# Exploring a minibinder's interface with a DUF4262 protein

The target is a DUF4262 domain-containing protein from the Bacillus cereus group.

Target sequence: MESFKQEQELRKKASLETFGWYTDVAEPIDVEQGILNMHTVGVEQTYKHKDFQIVVYMPPNLAHIFFSMLVERVKNGETIEVNKRYDDILENYDVYFVERTENGRNVLRMILPDKKGNFPEDEGYDPAFCNQLHEELLH

Starting binder sequence: SLQVQMEYVMALIIRTRKVLKRKLAELAEMRDEGEGLEKLEKKIEDTKIFLSQLIEVYAELKAQQ

Co-folded model of the target and the binder:
């Protein structure tokens, strides 16, 4: 366990030095209430684009895969827009982004459908996924 | 909970396998060569990579059970 934590910190440091960003799990974290706050660090400084955030029940290495896709688009000159549907980031899903303020900075939060493909505005949306729309994660 | 994460990843795996199956069927019916073929082959490769990543994520979650 200790060596795994040290390896993670070394990977974060190496990623920041090599690519200028990394994925971090931030507070608040409350698995029972569906809060797992994951975000990028360094995208704004390195690429002059808002950092990204995902706030759903998913493992951090999956969030990192999504963040890597988004950062690659930013590296190629794209600006990710709020409230725009993107059907080419994840095949068979539309996703969209909302602006949120976390720890004094603005991030783009990626809004994902539930496992049935519903978005928060749809009837039948899984209420366990509603936390991703909250402006404050303390509820 | 771990089970909620595993269910979400499995849903992504299932959907990604369907995408791959559909694209492979499209490839099998394609009679053209050139840019259209190259673009489809690239999308298939990207889909295979993503599917492999999802399977690894699922395996790591399952090992935590």
């Amino acid at each position: 366990m200790e060596s795994f934590k040290q390896e993670q910190e070394l990977r974060k440091k190496a990623s920041l030095e090599t690519f200028g960003w990394y994925t971090d799990v931030a507070e608040p974290i409350d698995v029972e209430q569906g809060i797992l706050n994951m975000h990028t660090v360094g995208v704004e400084q390195t690429y002059k684009h808002k950092d990204f955030q995902i706030v759903v029940y998913m493992p951090p290495n999956l969030a990192h895969i999504f963040f890597s896709m988004l950062v690659e688009r930013v590296k190629n000159g794209e600006t990710i827009e709020v409230n725009k549907r993107y059907d080419d980031i994840l095949e068979n899903y539309d996703v969209y982004f909302v602006e949120r303020t976390e720890n004094g900075r603005n991030v783009l939060r990626m809004i994902l459908p539930d496992k049935k493909g519903n978005f928060p505005e749809d009837e039948g949306y899984d209420p366990a996924f509603c936390n991703q729309l909250h402006e404050e994660l303390l509820h | 909970s771990l089970q909620v994460q595993m269910e979400y990843v499995m849903a992504l795996i299932i959907r990604t396998r369907k995408v791959l199956k559909r694209k492979l069927a499209e490839l099998a019916e394609m009679r053209d060569e050139g840019e259209g073929l190259e673009k489809l082959e690239k999308k298939i490769e990207d889909t295979k990579i993503f599917l492999s990543q999802l399977i690894e994520v699922y395996a790591e979650l399952k090992a935590q059970q």

All structures and effects described here are computed predictions, and real binding may differ.

## K23R

Q: What does arginine do at position 23 in the binder's first helix?

A: K23R is predicted to strengthen binding and becomes the running best. The lysine has no lasting partner, whereas arginine forms a salt bridge with target E91, probably helped by its longer reach.

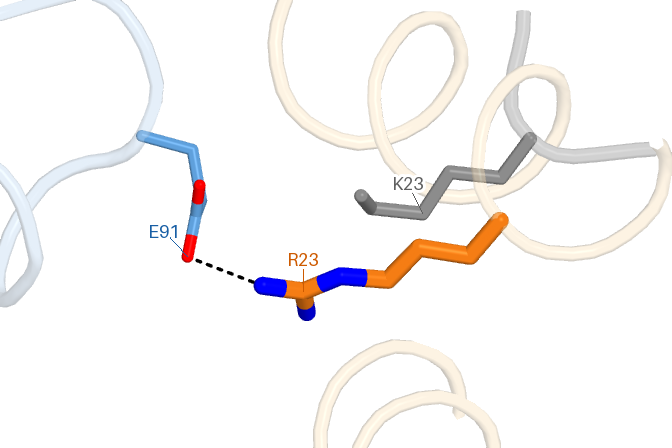
K23R beside target E91, with the old side chain gray, the new one orange and target residues blue. Only one of the repeated predictions is pictured each time, with dashes for its possible hydrogen bonds; the text follows the consensus of the predictions, so the two can differ.

## Q5H + R22H

Q: How do two histidines fare in the first helix?

A: Predicted affinity is essentially unchanged, and the running best stays. Binder H5 keeps glutamine's contacts with target Y57, M58 and P59, adding L62 and a hydrogen bond to the Y57 backbone. Binder H22 loses arginine's salt bridge to target E91. The binder shifts, and gains may offset losses.

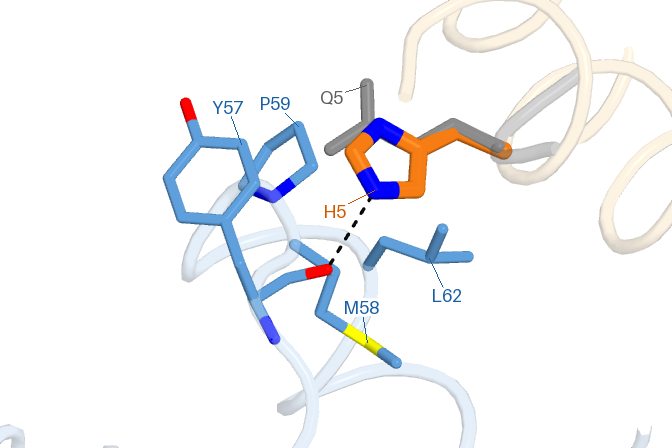
Q5H with target Y57, M58, P59 and L62, the old binder overlaid on the new pose.

## F50R

Q: What happens when arginine replaces the second helix's phenylalanine?

A: The modelled interaction gets weaker, so F50 stays. Its ring lies against target I65, F66 and M69, while arginine touches only M69. The likely cost is hydrophobic contact lost without a compensating polar bond.

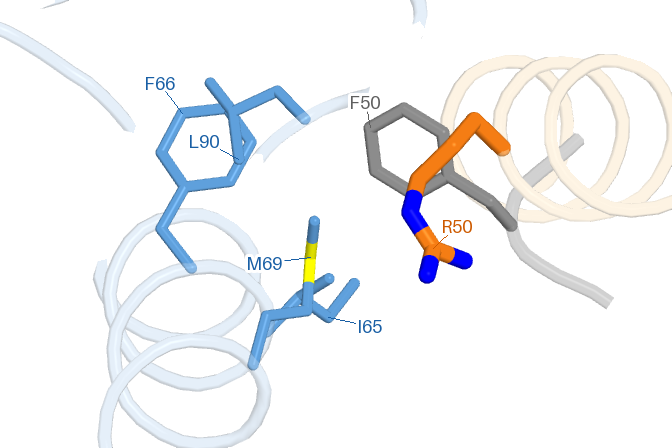
F50R with target I65, F66, M69 and L90.

## T16M + V57I

Q: What comes of a larger nonpolar side chain on each helix?

A: The pair is predicted to stabilize the complex and is kept. Binder M16 reaches target M69, where threonine has no stable contact. Binder I57 stays against target N61 and trades P59 for L62. Either replacement could improve coverage of this largely hydrophobic target helix.

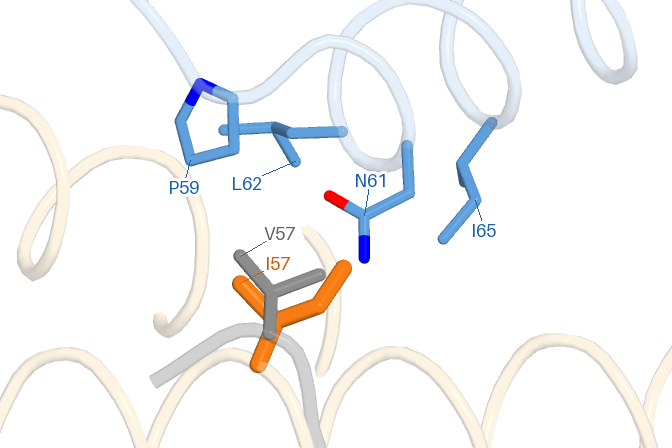
V57I with target P59, N61, L62 and I65.

## K39E

Q: Does reversing a charge in the second helix matter?

A: Predicted affinity is higher, and K39E joins the running best. Neither side chain holds a contact with the target, so contacts do not explain the gain.

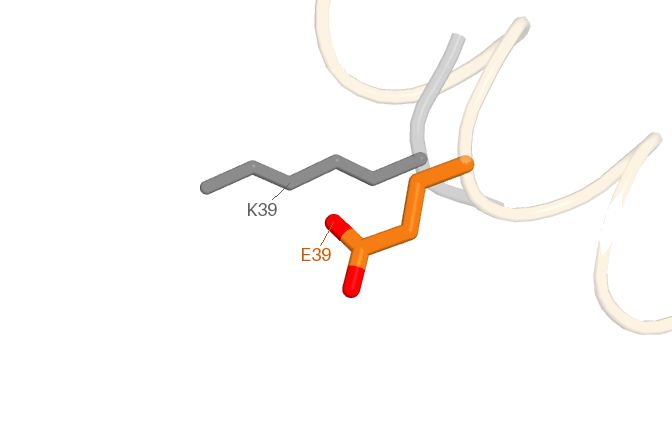
K39E, with no target residue near enough to draw.

## K42E + F50R

Q: How does F50R fare alongside another charge reversal?

A: This variant is predicted to boost binding, and both replacements carry forward. Binder F50 now touches target I65 and S68. R50 lies against I65 and M69, hydrogen-bonds to S68 and forms a salt bridge with target E72. Binder position 42 has no regular partner either way.

Polar partners may explain why arginine is accommodated this time. However, K42E accompanies it and the running best has changed, so neither replacement earns sole credit.

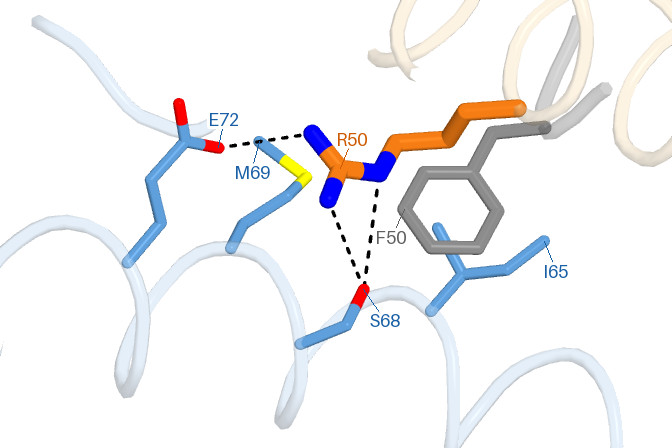
F50R with target I65, S68, M69 and E72.

## V4E

Q: What does an acidic residue do near the binder's N-terminus?

A: V4E is predicted to weaken binding greatly and is dropped. Valine rests against target K115 and F129, while glutamate only grazes Y57. The binder shifts, its Y8 leaving target L112 and its V9 leaving target L62. Despite some new contacts, a charge seems a poor substitute for nonpolar packing here.

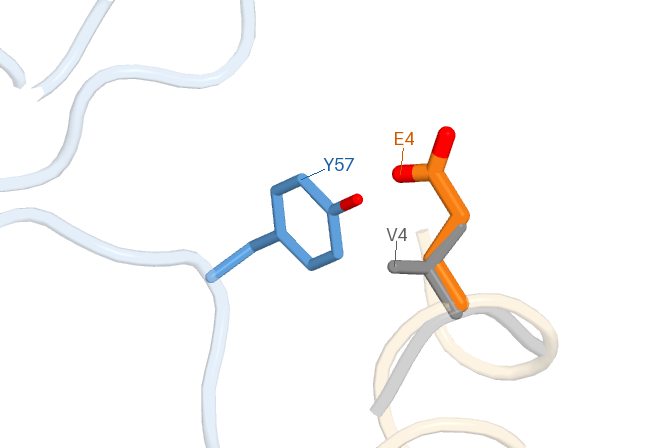
V4E with target Y57, the old binder overlaid on the new pose.

## Y8G + R15E

Q: What follows from removing a ring and reversing a charge in the first helix?

A: Predicted affinity is far lower, and neither replacement is kept. The variant cannot be placed reliably. In the running best, Y8 touches target M58 and L112 and hydrogen-bonds to the P113 backbone, while R15 bonds to the target's D88 backbone and pairs with E91. Losing the ring, or setting glutamate beside these acids, could each be responsible.

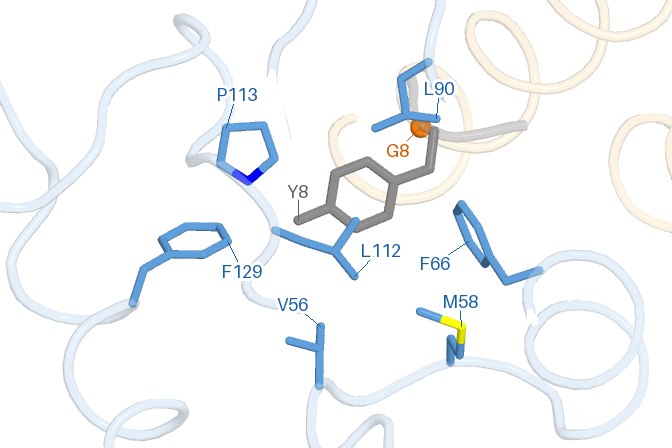
Y8G overlaid on the earlier pose, with target V56, M58, F66, L90, L112, P113 and F129.

## Q5R + Q53S

Q: What if two binder glutamines become arginine and serine?

A: The modelled interaction gets stronger, making this the running best. Binder position 5 moves from target M58 to Y57, whose ring may suit arginine's flat end. The smaller S53 settles against target I65, which glutamine only brushes.

The binder also shifts: its E7 gains a salt bridge to target K115, and its Y8 takes over from V4 against target K115 and F129. The replacements' separate contributions are unknown.

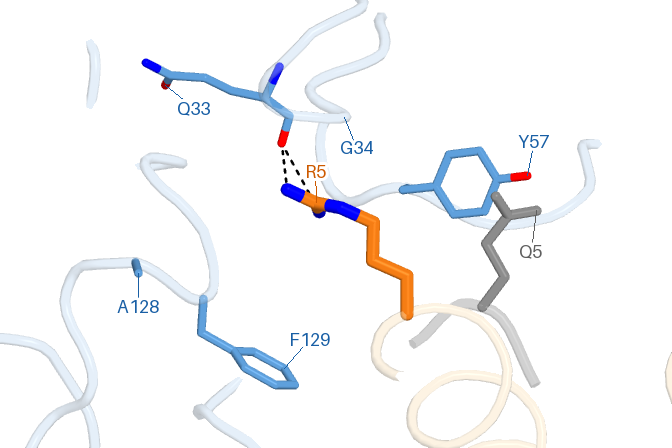
Q5R with target Q33, G34, Y57, A128 and F129, the old binder overlaid on the new pose.

## M16F

Q: How does an aromatic ring fare at binder position 16?

A: M16F is predicted to destabilize the complex severely, so methionine stays. M16 nestles among target L62, I65, F66 and M69, whereas the variant has no dependable placement. A rigid ring probably cannot follow the contours that flexible methionine fits.

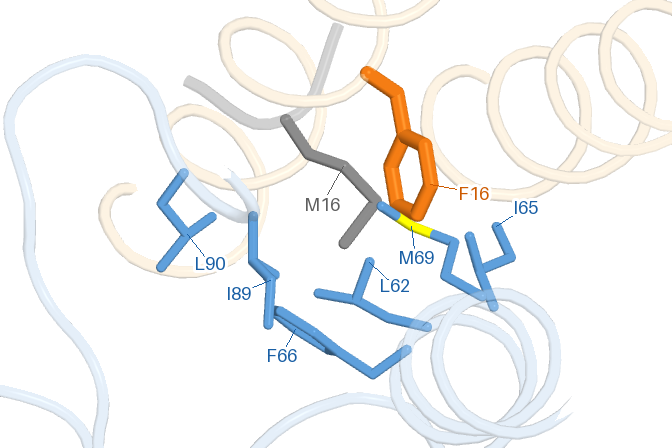
M16F overlaid on the earlier pose, with target L62, I65, F66, M69, I89 and L90.

## R15H

Q: What does histidine do at binder position 15?

A: It is predicted to diminish binding sharply and is discarded. R15 lies along target L90, E91 and Y93 and hydrogen-bonds to the E91 backbone. With histidine, the binder's position becomes uncertain, perhaps because this shorter, mostly neutral residue cannot span the acidic loop.

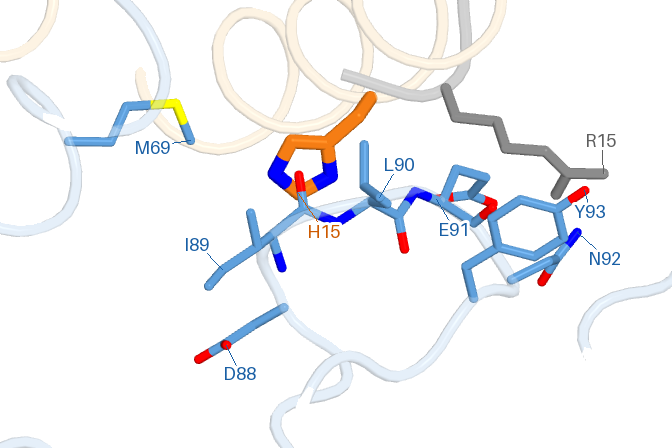
R15H overlaid on the earlier pose, with target M69 and D88 through Y93.

## L12F + E39M

Q: What results from phenylalanine at binder position 12 and methionine at 39?

A: Predicted affinity falls steeply, and the running best stands. No convincing arrangement emerges. Binder L12 sits against target L90 and Y93, while E39 only skims target N76. Crowding at position 12 is plausible, but position 39 has already mattered without contacts.

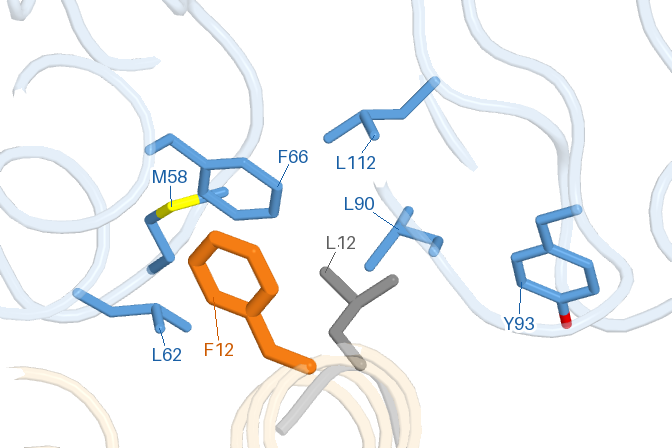
L12F overlaid on the earlier pose, with target M58, L62, F66, L90, Y93 and L112.

## R5M + L54Y

Q: How do methionine at binder position 5 and tyrosine at 54 fare?

A: The modelled interaction gets much weaker, and both are rejected. M5 adds target M58 and P59 to arginine's Y57 contact, and Y54 touches target I65 as leucine does. The binder shifts, however, parting its E7 from target K115 and its Y8 from K115 and F129. These losses may outweigh the new contacts, though neither replacement can be singled out.

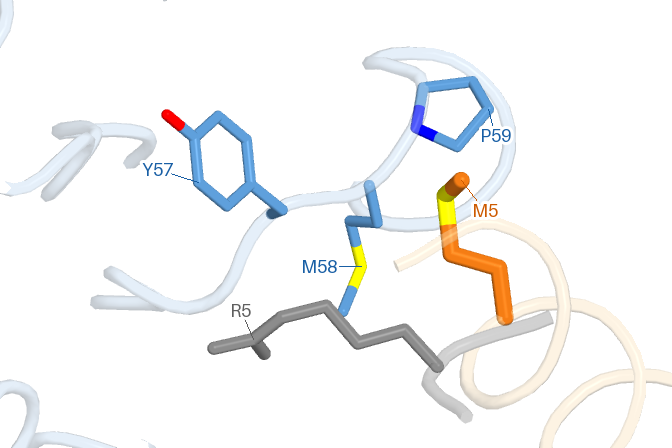
R5M with target Y57, M58 and P59, the old binder overlaid on the new pose.

## E7L + K43E

Q: What if the first helix loses an acid and the second gains one?

A: The pair is predicted to weaken binding greatly and is set aside. Binder L7 touches target Y93 and K115 but cannot keep glutamate's salt bridge to K115. Binder E43 loses lysine's faint contact with target E72 and N76, and E72 might repel it. Either change could drive the accompanying shift, which pulls binder Y8 off target K115 and F129.

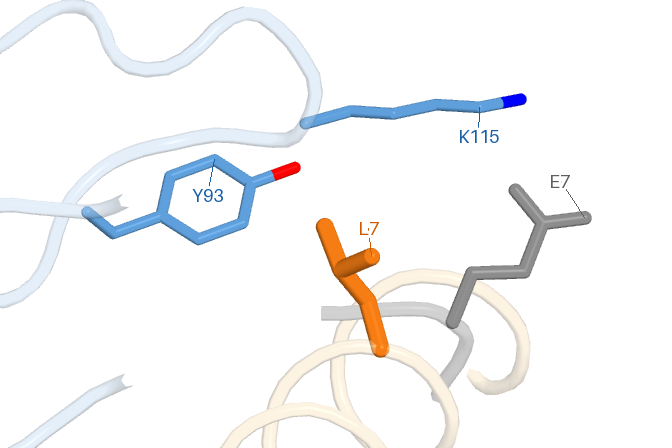
E7L with target Y93 and K115, the old binder overlaid on the new pose.

## L12N

Q: What does a polar residue of similar size do at binder position 12?

A: Predicted affinity is much lower, so leucine remains. The variant finds no trustworthy fit. Asparagine's amide probably suits the surface of target L90 and Y93 poorly, since burying it costs hydrogen bonds to water.

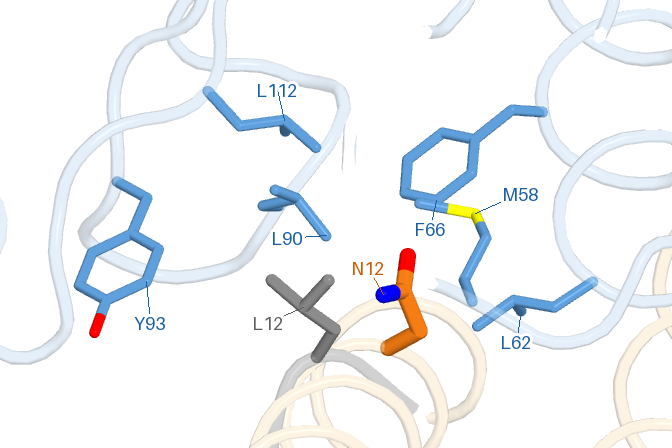
L12N overlaid on the earlier pose, with target M58, L62, F66, L90, Y93 and L112.

## Y8A

Q: What happens when binder Y8 becomes alanine?

A: Y8A is predicted to destabilize the complex greatly and is not kept. Tyrosine contacts target D114, K115 and F129 and hydrogen-bonds to the P113 backbone. Alanine lacks both ring and hydroxyl, and the variant has no clear placement, suggesting that Y8 is an anchor.

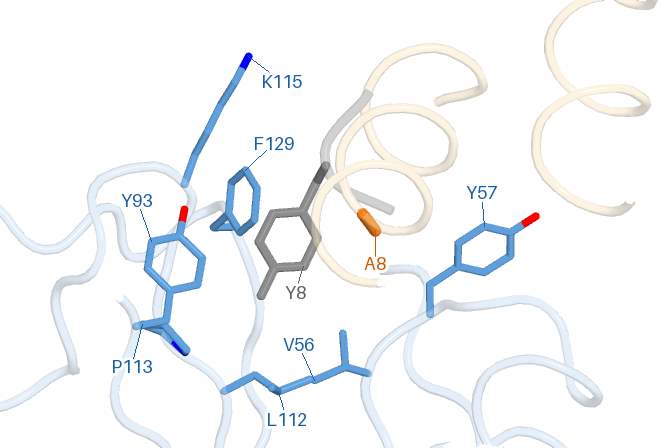
Y8A overlaid on the earlier pose, with target V56, Y57, Y93, L112, P113, K115 and F129.

## L12V + I57V

Q: How does valine fare at binder positions 12 and 57?

A: The modelled interaction gets far weaker, leaving the running best unchanged. L12 meets target L90 and Y93, and I57 meets target N61 and L62, but the shortened pair yields no reliable arrangement. Earlier designs accommodate V57, making L12V the likelier cause, though it is not isolated.

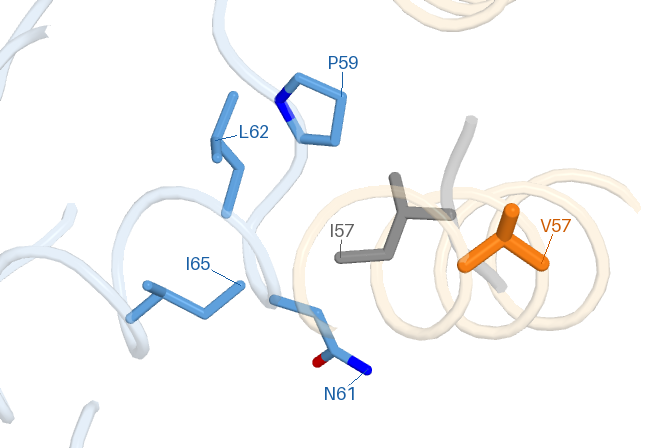
I57V with target P59, N61, L62 and I65.

## The final design

The overall best carries Q5R + T16M + K23R + K39E + K42E + F50R + Q53S + V57I. Its predicted affinity is far higher than the starting binder's, and its interface is modelled with confidence.

Final binder sequence: SLQVRMEYVMALIIRMRKVLKRRLAELAEMRDEGEGLEELEEKIEDTKIRLSSLIEIYAELKAQQ

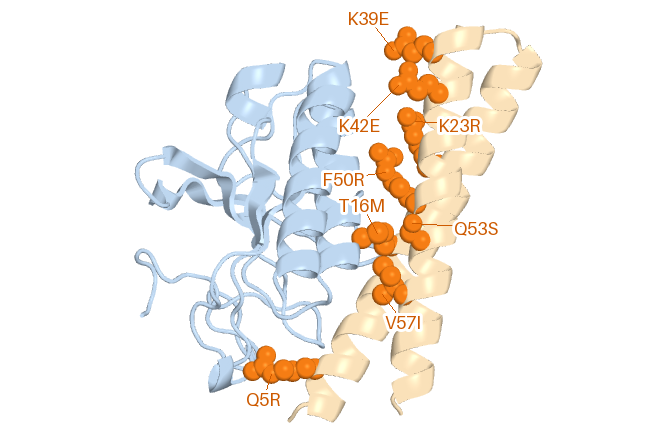
The final complex, with the target pale blue, the binder pale orange and side chains that differ from the start as orange spheres.

## What this target wants from a binder

The predictions favor a first helix with closely fitted side chains. Binder Y8 lies against the target's P113 to K115 loop and F129, L12 against target L90 and Y93, and R15 along target L90, E91 and Y93. Flexible M16 fits among target L62, I65, F66 and M69. On the second helix, binder S53 and L54 cover target I65, and I57 covers target N61 and L62.

Around this core, the predictions favor complementary charges: binder E7 with target K115, R22 with target E91, and R50 and R23 with target E72, which succeeds E91 as R23's partner. Binder R5 rests on target Y57. Glutamate is preferred to lysine at binder position 39, for reasons the contacts leave open.

They disfavor an acid at binder position 4, loss of the ring at 8, polar asparagine at 12, histidine at 15 and phenylalanine at 16. Paired replacements also suggest caution about resizing L12 or removing E7's charge, and arginine at 50 appears suitable only when it reaches polar partners.